# Side-chain preferences at the interface of a minibinder and a short chain dehydrogenase

The target was a short chain dehydrogenase from the Terrabacteria group. Its binding site comprised an exposed β-strand edge, the largely nonpolar helices flanking it and the adjoining loops.

Target sequence: MTDGPAAYREVTYRVSAFYDLAKVAVTRLAFSQAHELRPHGGTAVALTPGWLRSEMMLDAFGVTEENWRDATATQPHFCISESPRFVGRAVAALAADPDVGRWSAQSLPSGQLAQVYGFTGPDGIRSDCWRYLTEVVDAGRTPGDEGCR

Starting minibinder, 92 residues: GHKHLNNPMSDILVEFIPEPSPDGNPYALVKIMHYAAIDEEDNIELKEETFDFDRADPDWQEQIAESFVEVFNKEESKGKMVVLLAIKLLIG

Binder strand 1 paired with the target edge through backbone hydrogen bonds to T43, V45 and L47, while binder helix 2 lay along the target helix spanning P84 to A96. All structures were predicted, and every binding outcome was computed from them rather than measured. Each variant was built from and compared with the baseline, the best design up to that point.

## The binder sheet and neighbouring helices

The substitution L90→K changed a residue of binder strand 4 that had no stable contact with the target. Predicted binding was essentially unchanged, and the starting design remained the baseline. Lysine made no lasting contact either, which probably explained the tolerance.

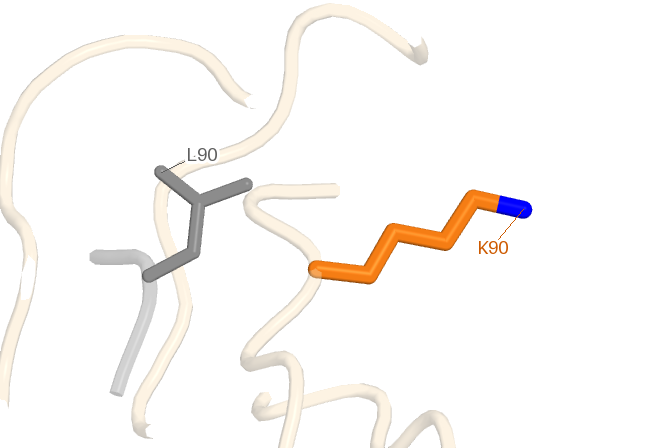
L90→K is shown with the old side chain in gray and the new in orange, with no target residue (otherwise blue) near enough to draw. Dashes in these pictures mark polar contacts in a single prediction; the text counts only contacts that most of the models share.

In strand 1, L13→M replaced a leucine that rested against target L29 and A30. This was predicted to impair binding. Methionine kept A30 but exchanged L29 for the polar target Q33, suggesting that branched leucine fitted the nonpolar patch better.

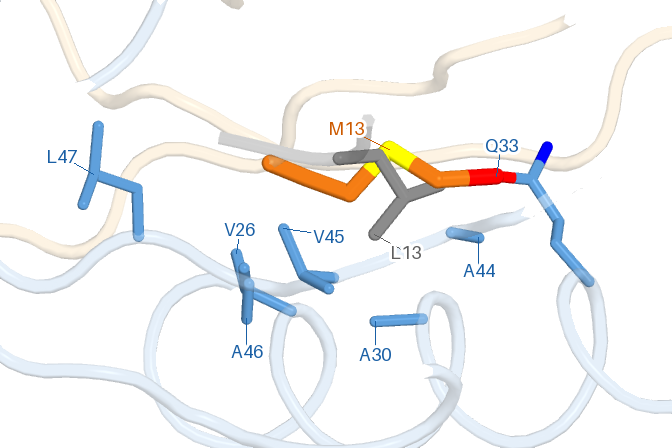
L13→M is shown among target residues including V26, A30, Q33 and L47.

Binder E66, in helix 2, only grazed target R85, and E66→A removed its charge. The variant was predicted to bind about as well as the baseline and was not retained. Alanine was equally marginal to R85, so the glutamate had apparently contributed little.

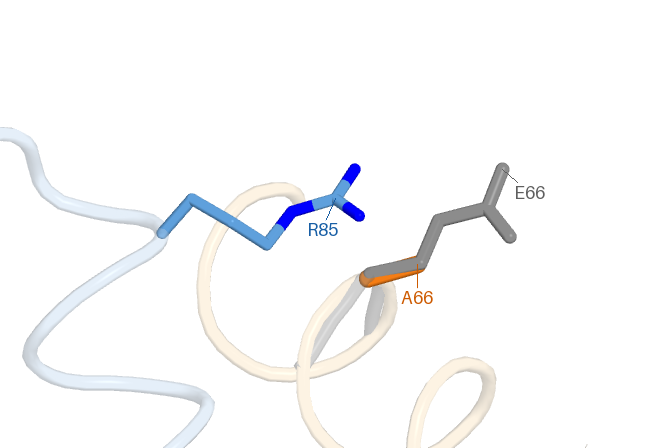
E66→A is shown beside target R85.

N6→F placed an aromatic ring in helix 1, where asparagine had lightly touched target Y8 and M57. The prediction was for impaired binding. Phenylalanine packed against target R14 and L133 and made a backbone hydrogen bond to R14, gains that did not explain the outcome.

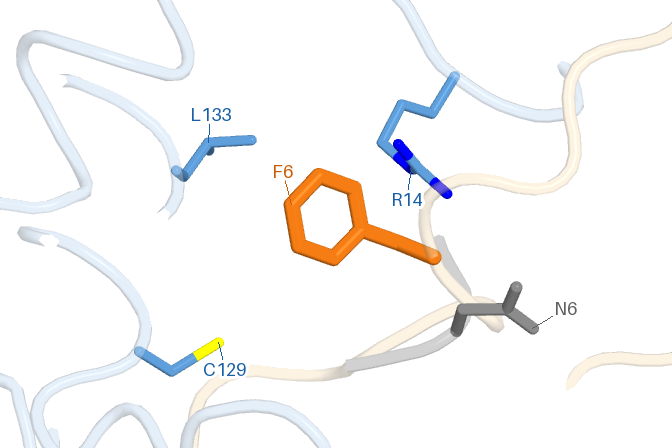
N6→F is shown with target R14, C129 and L133.

In helix 2, N73→D altered a residue at the fringe of target E55. Binding was predicted to suffer. Aspartate has nearly the shape of asparagine but brought a negative charge close to E55, making repulsion the likely cause, despite new hydrogen bonds elsewhere.

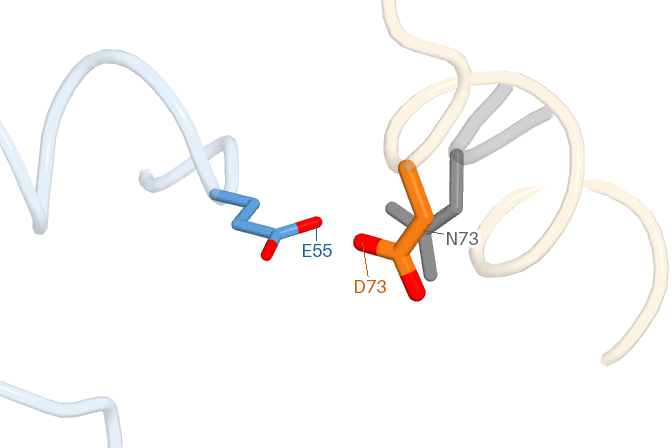
N73→D is shown next to target E55.

L85→R exchanged a strand 4 leucine that lay against target L29. The substitution was predicted to impair binding. Arginine lost that contact and only brushed target Q33, probably because a long, charged side chain was a poor partner for leucine.

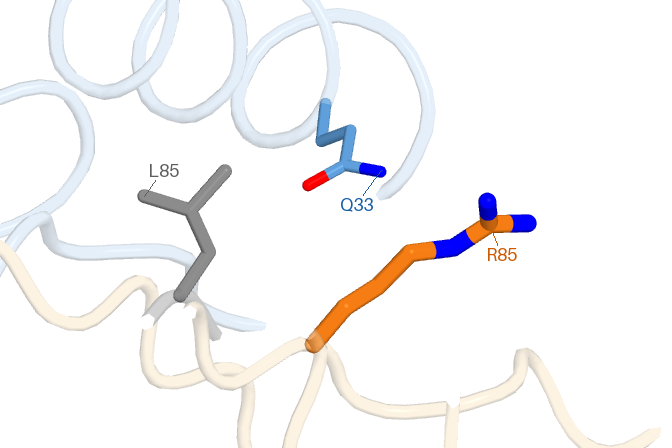
L85→R is shown with target Q33.

## The paired strand and its flanks

Binder E15 sat in strand 1 between two residues hydrogen-bonded to the target edge, and leaned on target L37. E15→S was predicted to improve binding greatly, and this variant became the baseline. Serine packed against A44 of the target strand itself. Elsewhere, binder M9 gained contact with target L52, binder D11 formed a salt bridge with target R9, and binder E76 packed on target S54, while binder I44 left target F18. Removing a large, charged group from beside a leucine may have let the whole binder settle more favorably.

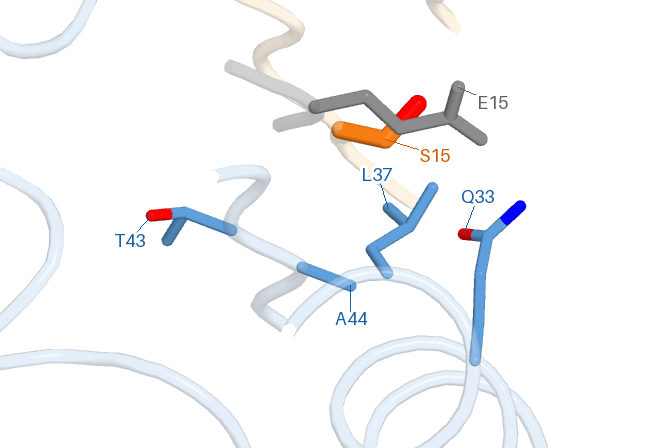
E15→S is shown with target Q33, L37, T43 and A44.

M9→Q changed a helix 1 methionine that packed on target P49 and L52 and made a backbone hydrogen bond to target K23. A large impairment of binding was predicted. Glutamine kept none of these contacts and scarcely reached target Y19. As the two side chains are similar in length, the loss of nonpolar character seemed responsible.

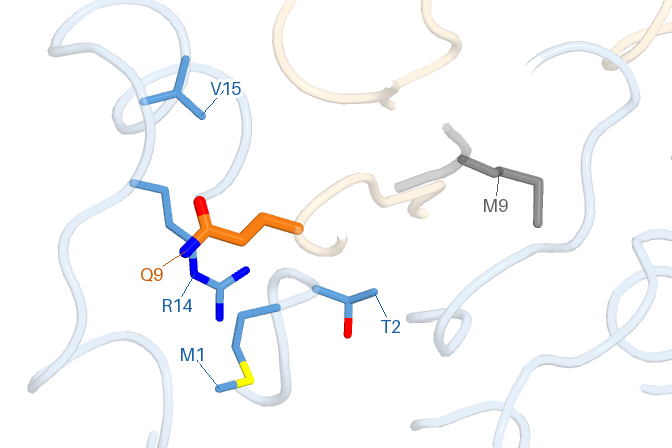
M9→Q is shown with target M1, T2, R14 and V15.

In the loop after helix 2, G79→W replaced a glycine in slight contact with target M56. It was predicted to impair binding severely. Tryptophan found no steady partner, the binder shifted, and the salt bridge from binder D11 to target R9 disappeared. The loop may have needed glycine's small size or backbone freedom.

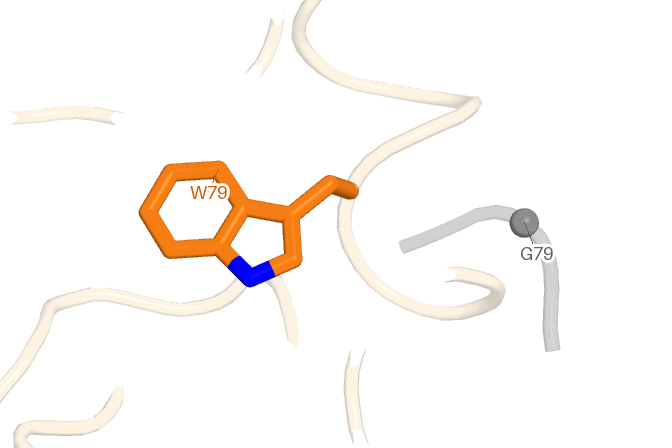
G79→W is shown with no target residue near enough to draw.

Binder Q61, early in helix 2, rested on target A96. With Q61→I, predicted binding was much impaired. Isoleucine touched both target A92 and A96, so local packing did not account for the result. Farther away, binder L5 and S10 lost their contacts with target L133 and K23, respectively, perhaps because a β-branched residue altered how the helix sat.

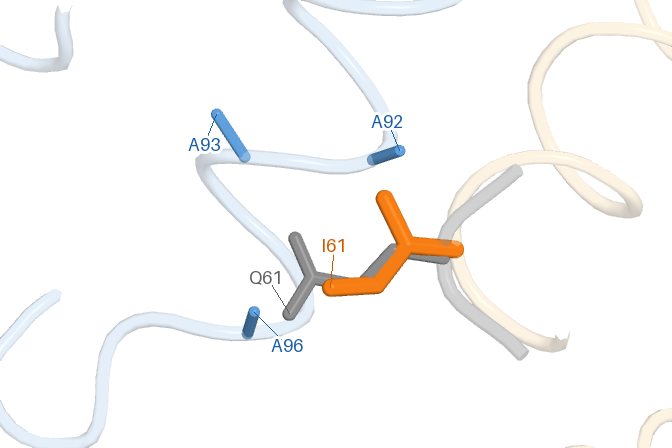
Q61→I is shown against target A92, A93 and A96.

V83→F enlarged a strand 4 residue that contacted target Y19 in the baseline. The larger side chain was predicted to impair binding. It held no stable target contact, suggesting that the ring could not use the space that valine had occupied.

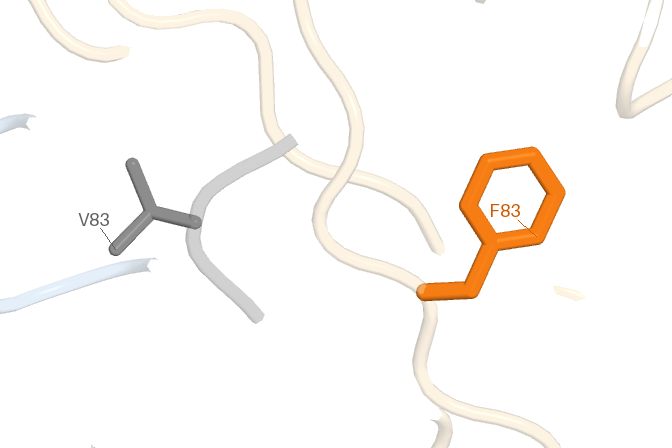
V83→F is shown without target residues, none being close enough to draw.

I12→V shortened a strand 1 residue that both packed on target L47 and shared a backbone hydrogen bond with it. This was predicted to improve binding, and it joined E15→S in the baseline. Valine preserved the hydrogen bond but gave up the packing, and binder L5, N6 and D11 also lost interactions. The contacts therefore offered no clear explanation, although a smaller residue that still favors a strand may have eased the pairing.

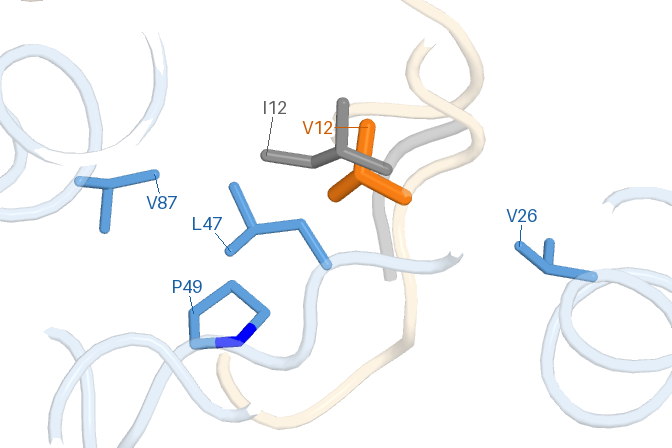
I12→V is shown with target V26, L47, P49 and V87.

## The target loop and the margins of the site

Binder F72, in helix 2, covered L52 in the loop following the target strand. F72→E was predicted to impair binding sharply. Glutamate lay against target P84 instead, the binder moved, and binder E76 lost its hydrogen bond to the backbone of target E55. A carboxylate was presumably unable to replace the ring as a cover for leucine.

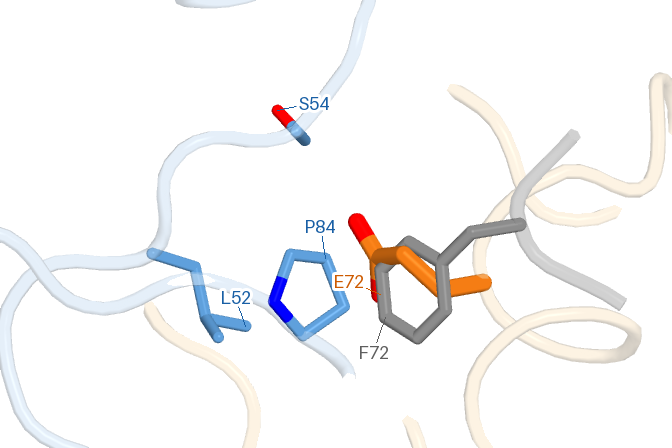
F72→E is shown with target L52, S54 and P84.

In helix 1, N7→P replaced a residue that made only glancing contact with target R14 and Y19. Modelled binding was strongly impaired. Proline had no persistent target contact, and the binder changed position. Because proline lacks a backbone amide hydrogen and here directly preceded binder P8, it may have distorted the helix.

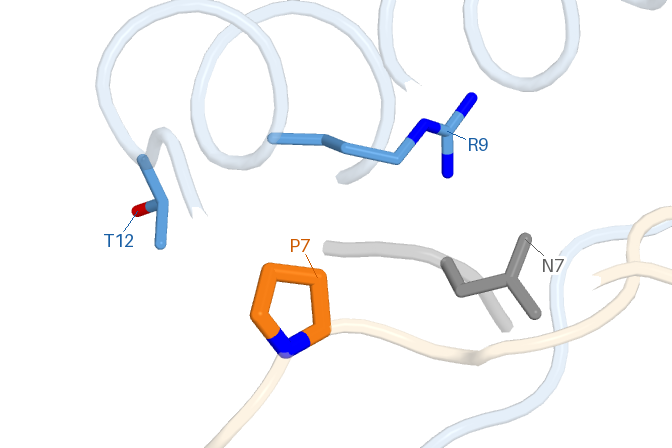
N7→P is shown with target R9 and T12.

D11→N neutralized the loop residue before strand 1, which packed on target V26 and T48 and hydrogen-bonded to target T27 and T48. Little change in binding was predicted, and the baseline kept aspartate. Asparagine preserved the hydrogen bonds and the V26 contact, implying that hydrogen bonding mattered more here than charge.

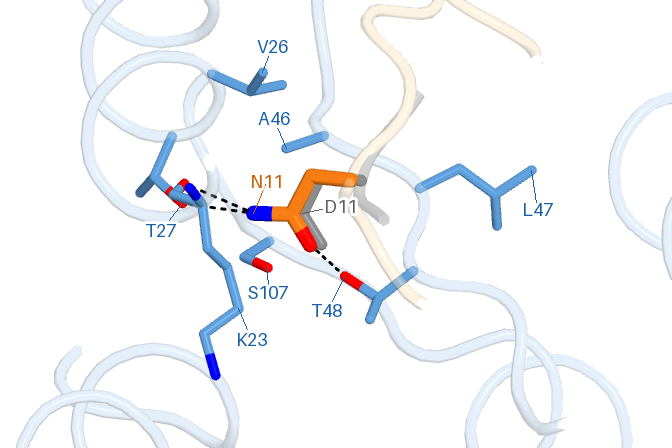
D11→N is shown among target residues including K23, V26, T27 and T48.

Binder L89, in strand 4, was just within reach of target V91. L89→M left predicted binding about level and was not carried forward. Methionine skimmed target A95 instead, consistent with a peripheral position that accepted either nonpolar residue.

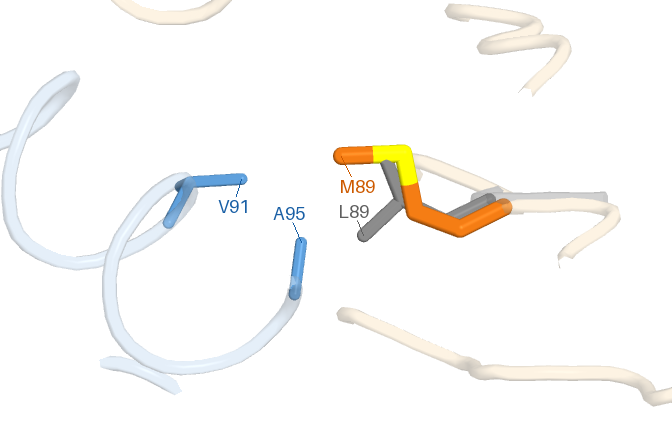
L89→M is shown with target V91 and A95.

M9→N put a short amide in place of the helix 1 methionine, which in this baseline packed on target P49. The variant was predicted to impair binding substantially. Asparagine only grazed target Y19 and M56, the binder shifted, and binder D11 lost its hydrogen bond to target T48. Together with the glutamine variant, this suggested that the target loop needed a nonpolar partner at this position.

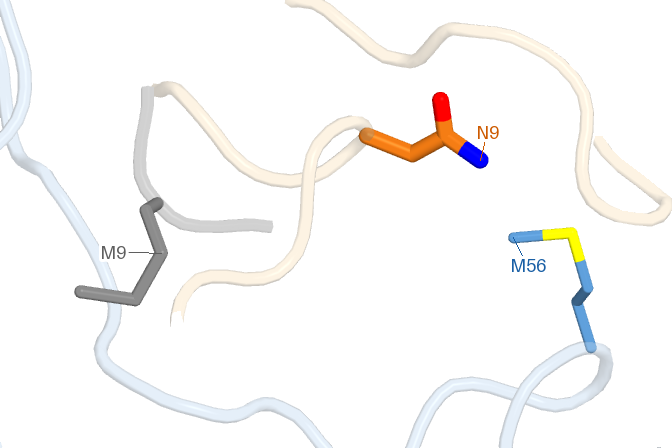
M9→N is shown with target M56.

## The interface as a whole

The best design overall carried I12→V/E15→S. It was predicted to bind far better than the starting design, and its interface was modelled with confidence.

Final sequence: GHKHLNNPMSDVLVSFIPEPSPDGNPYALVKIMHYAAIDEEDNIELKEETFDFDRADPDWQEQIAESFVEVFNKEESKGKMVVLLAIKLLIG

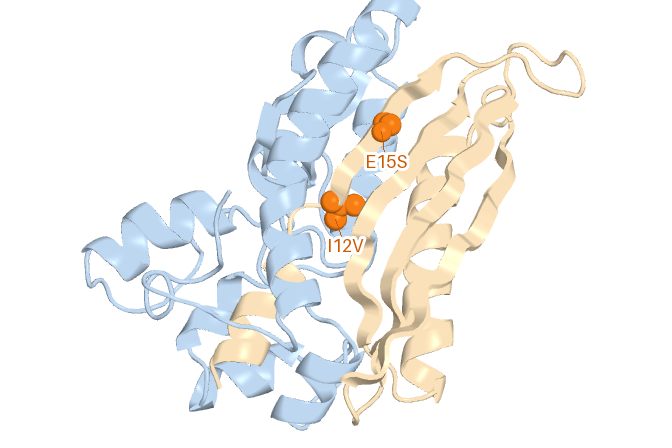
The final complex is shown with the target in pale blue, the binder in pale orange and the side chains of I12→V/E15→S as orange spheres.

The predictions favored a binder that extended the target sheet, with binder V12, V14 and F16 pairing with the backbone of target L47, V45 and T43. Smaller side chains were preferred at two places along this strand, serine at 15 and valine at 12, while leucine at 13 suited target L29 and A30. Just before the strand, either aspartate or asparagine at binder position 11 supplied hydrogen bonds to the target threonines.

Around the strand, the models favored nonpolar cover for the target loop, with binder M9 on target P49 and binder F72 on target L52. Binder W60, I64, A65, F68 and V69 lined the target helix, and binder E62 formed salt bridges with target R85 and R89, although these positions were not varied.

The predictions argued against polar or charged replacements at binder positions 9, 72 and 85, an added negative charge beside target E55, and aromatic bulk at binder positions 6, 79 and 83. They also disfavored proline at 7 and isoleucine at 61, both in binder helices. Additional local contacts did not by themselves bring better predicted binding.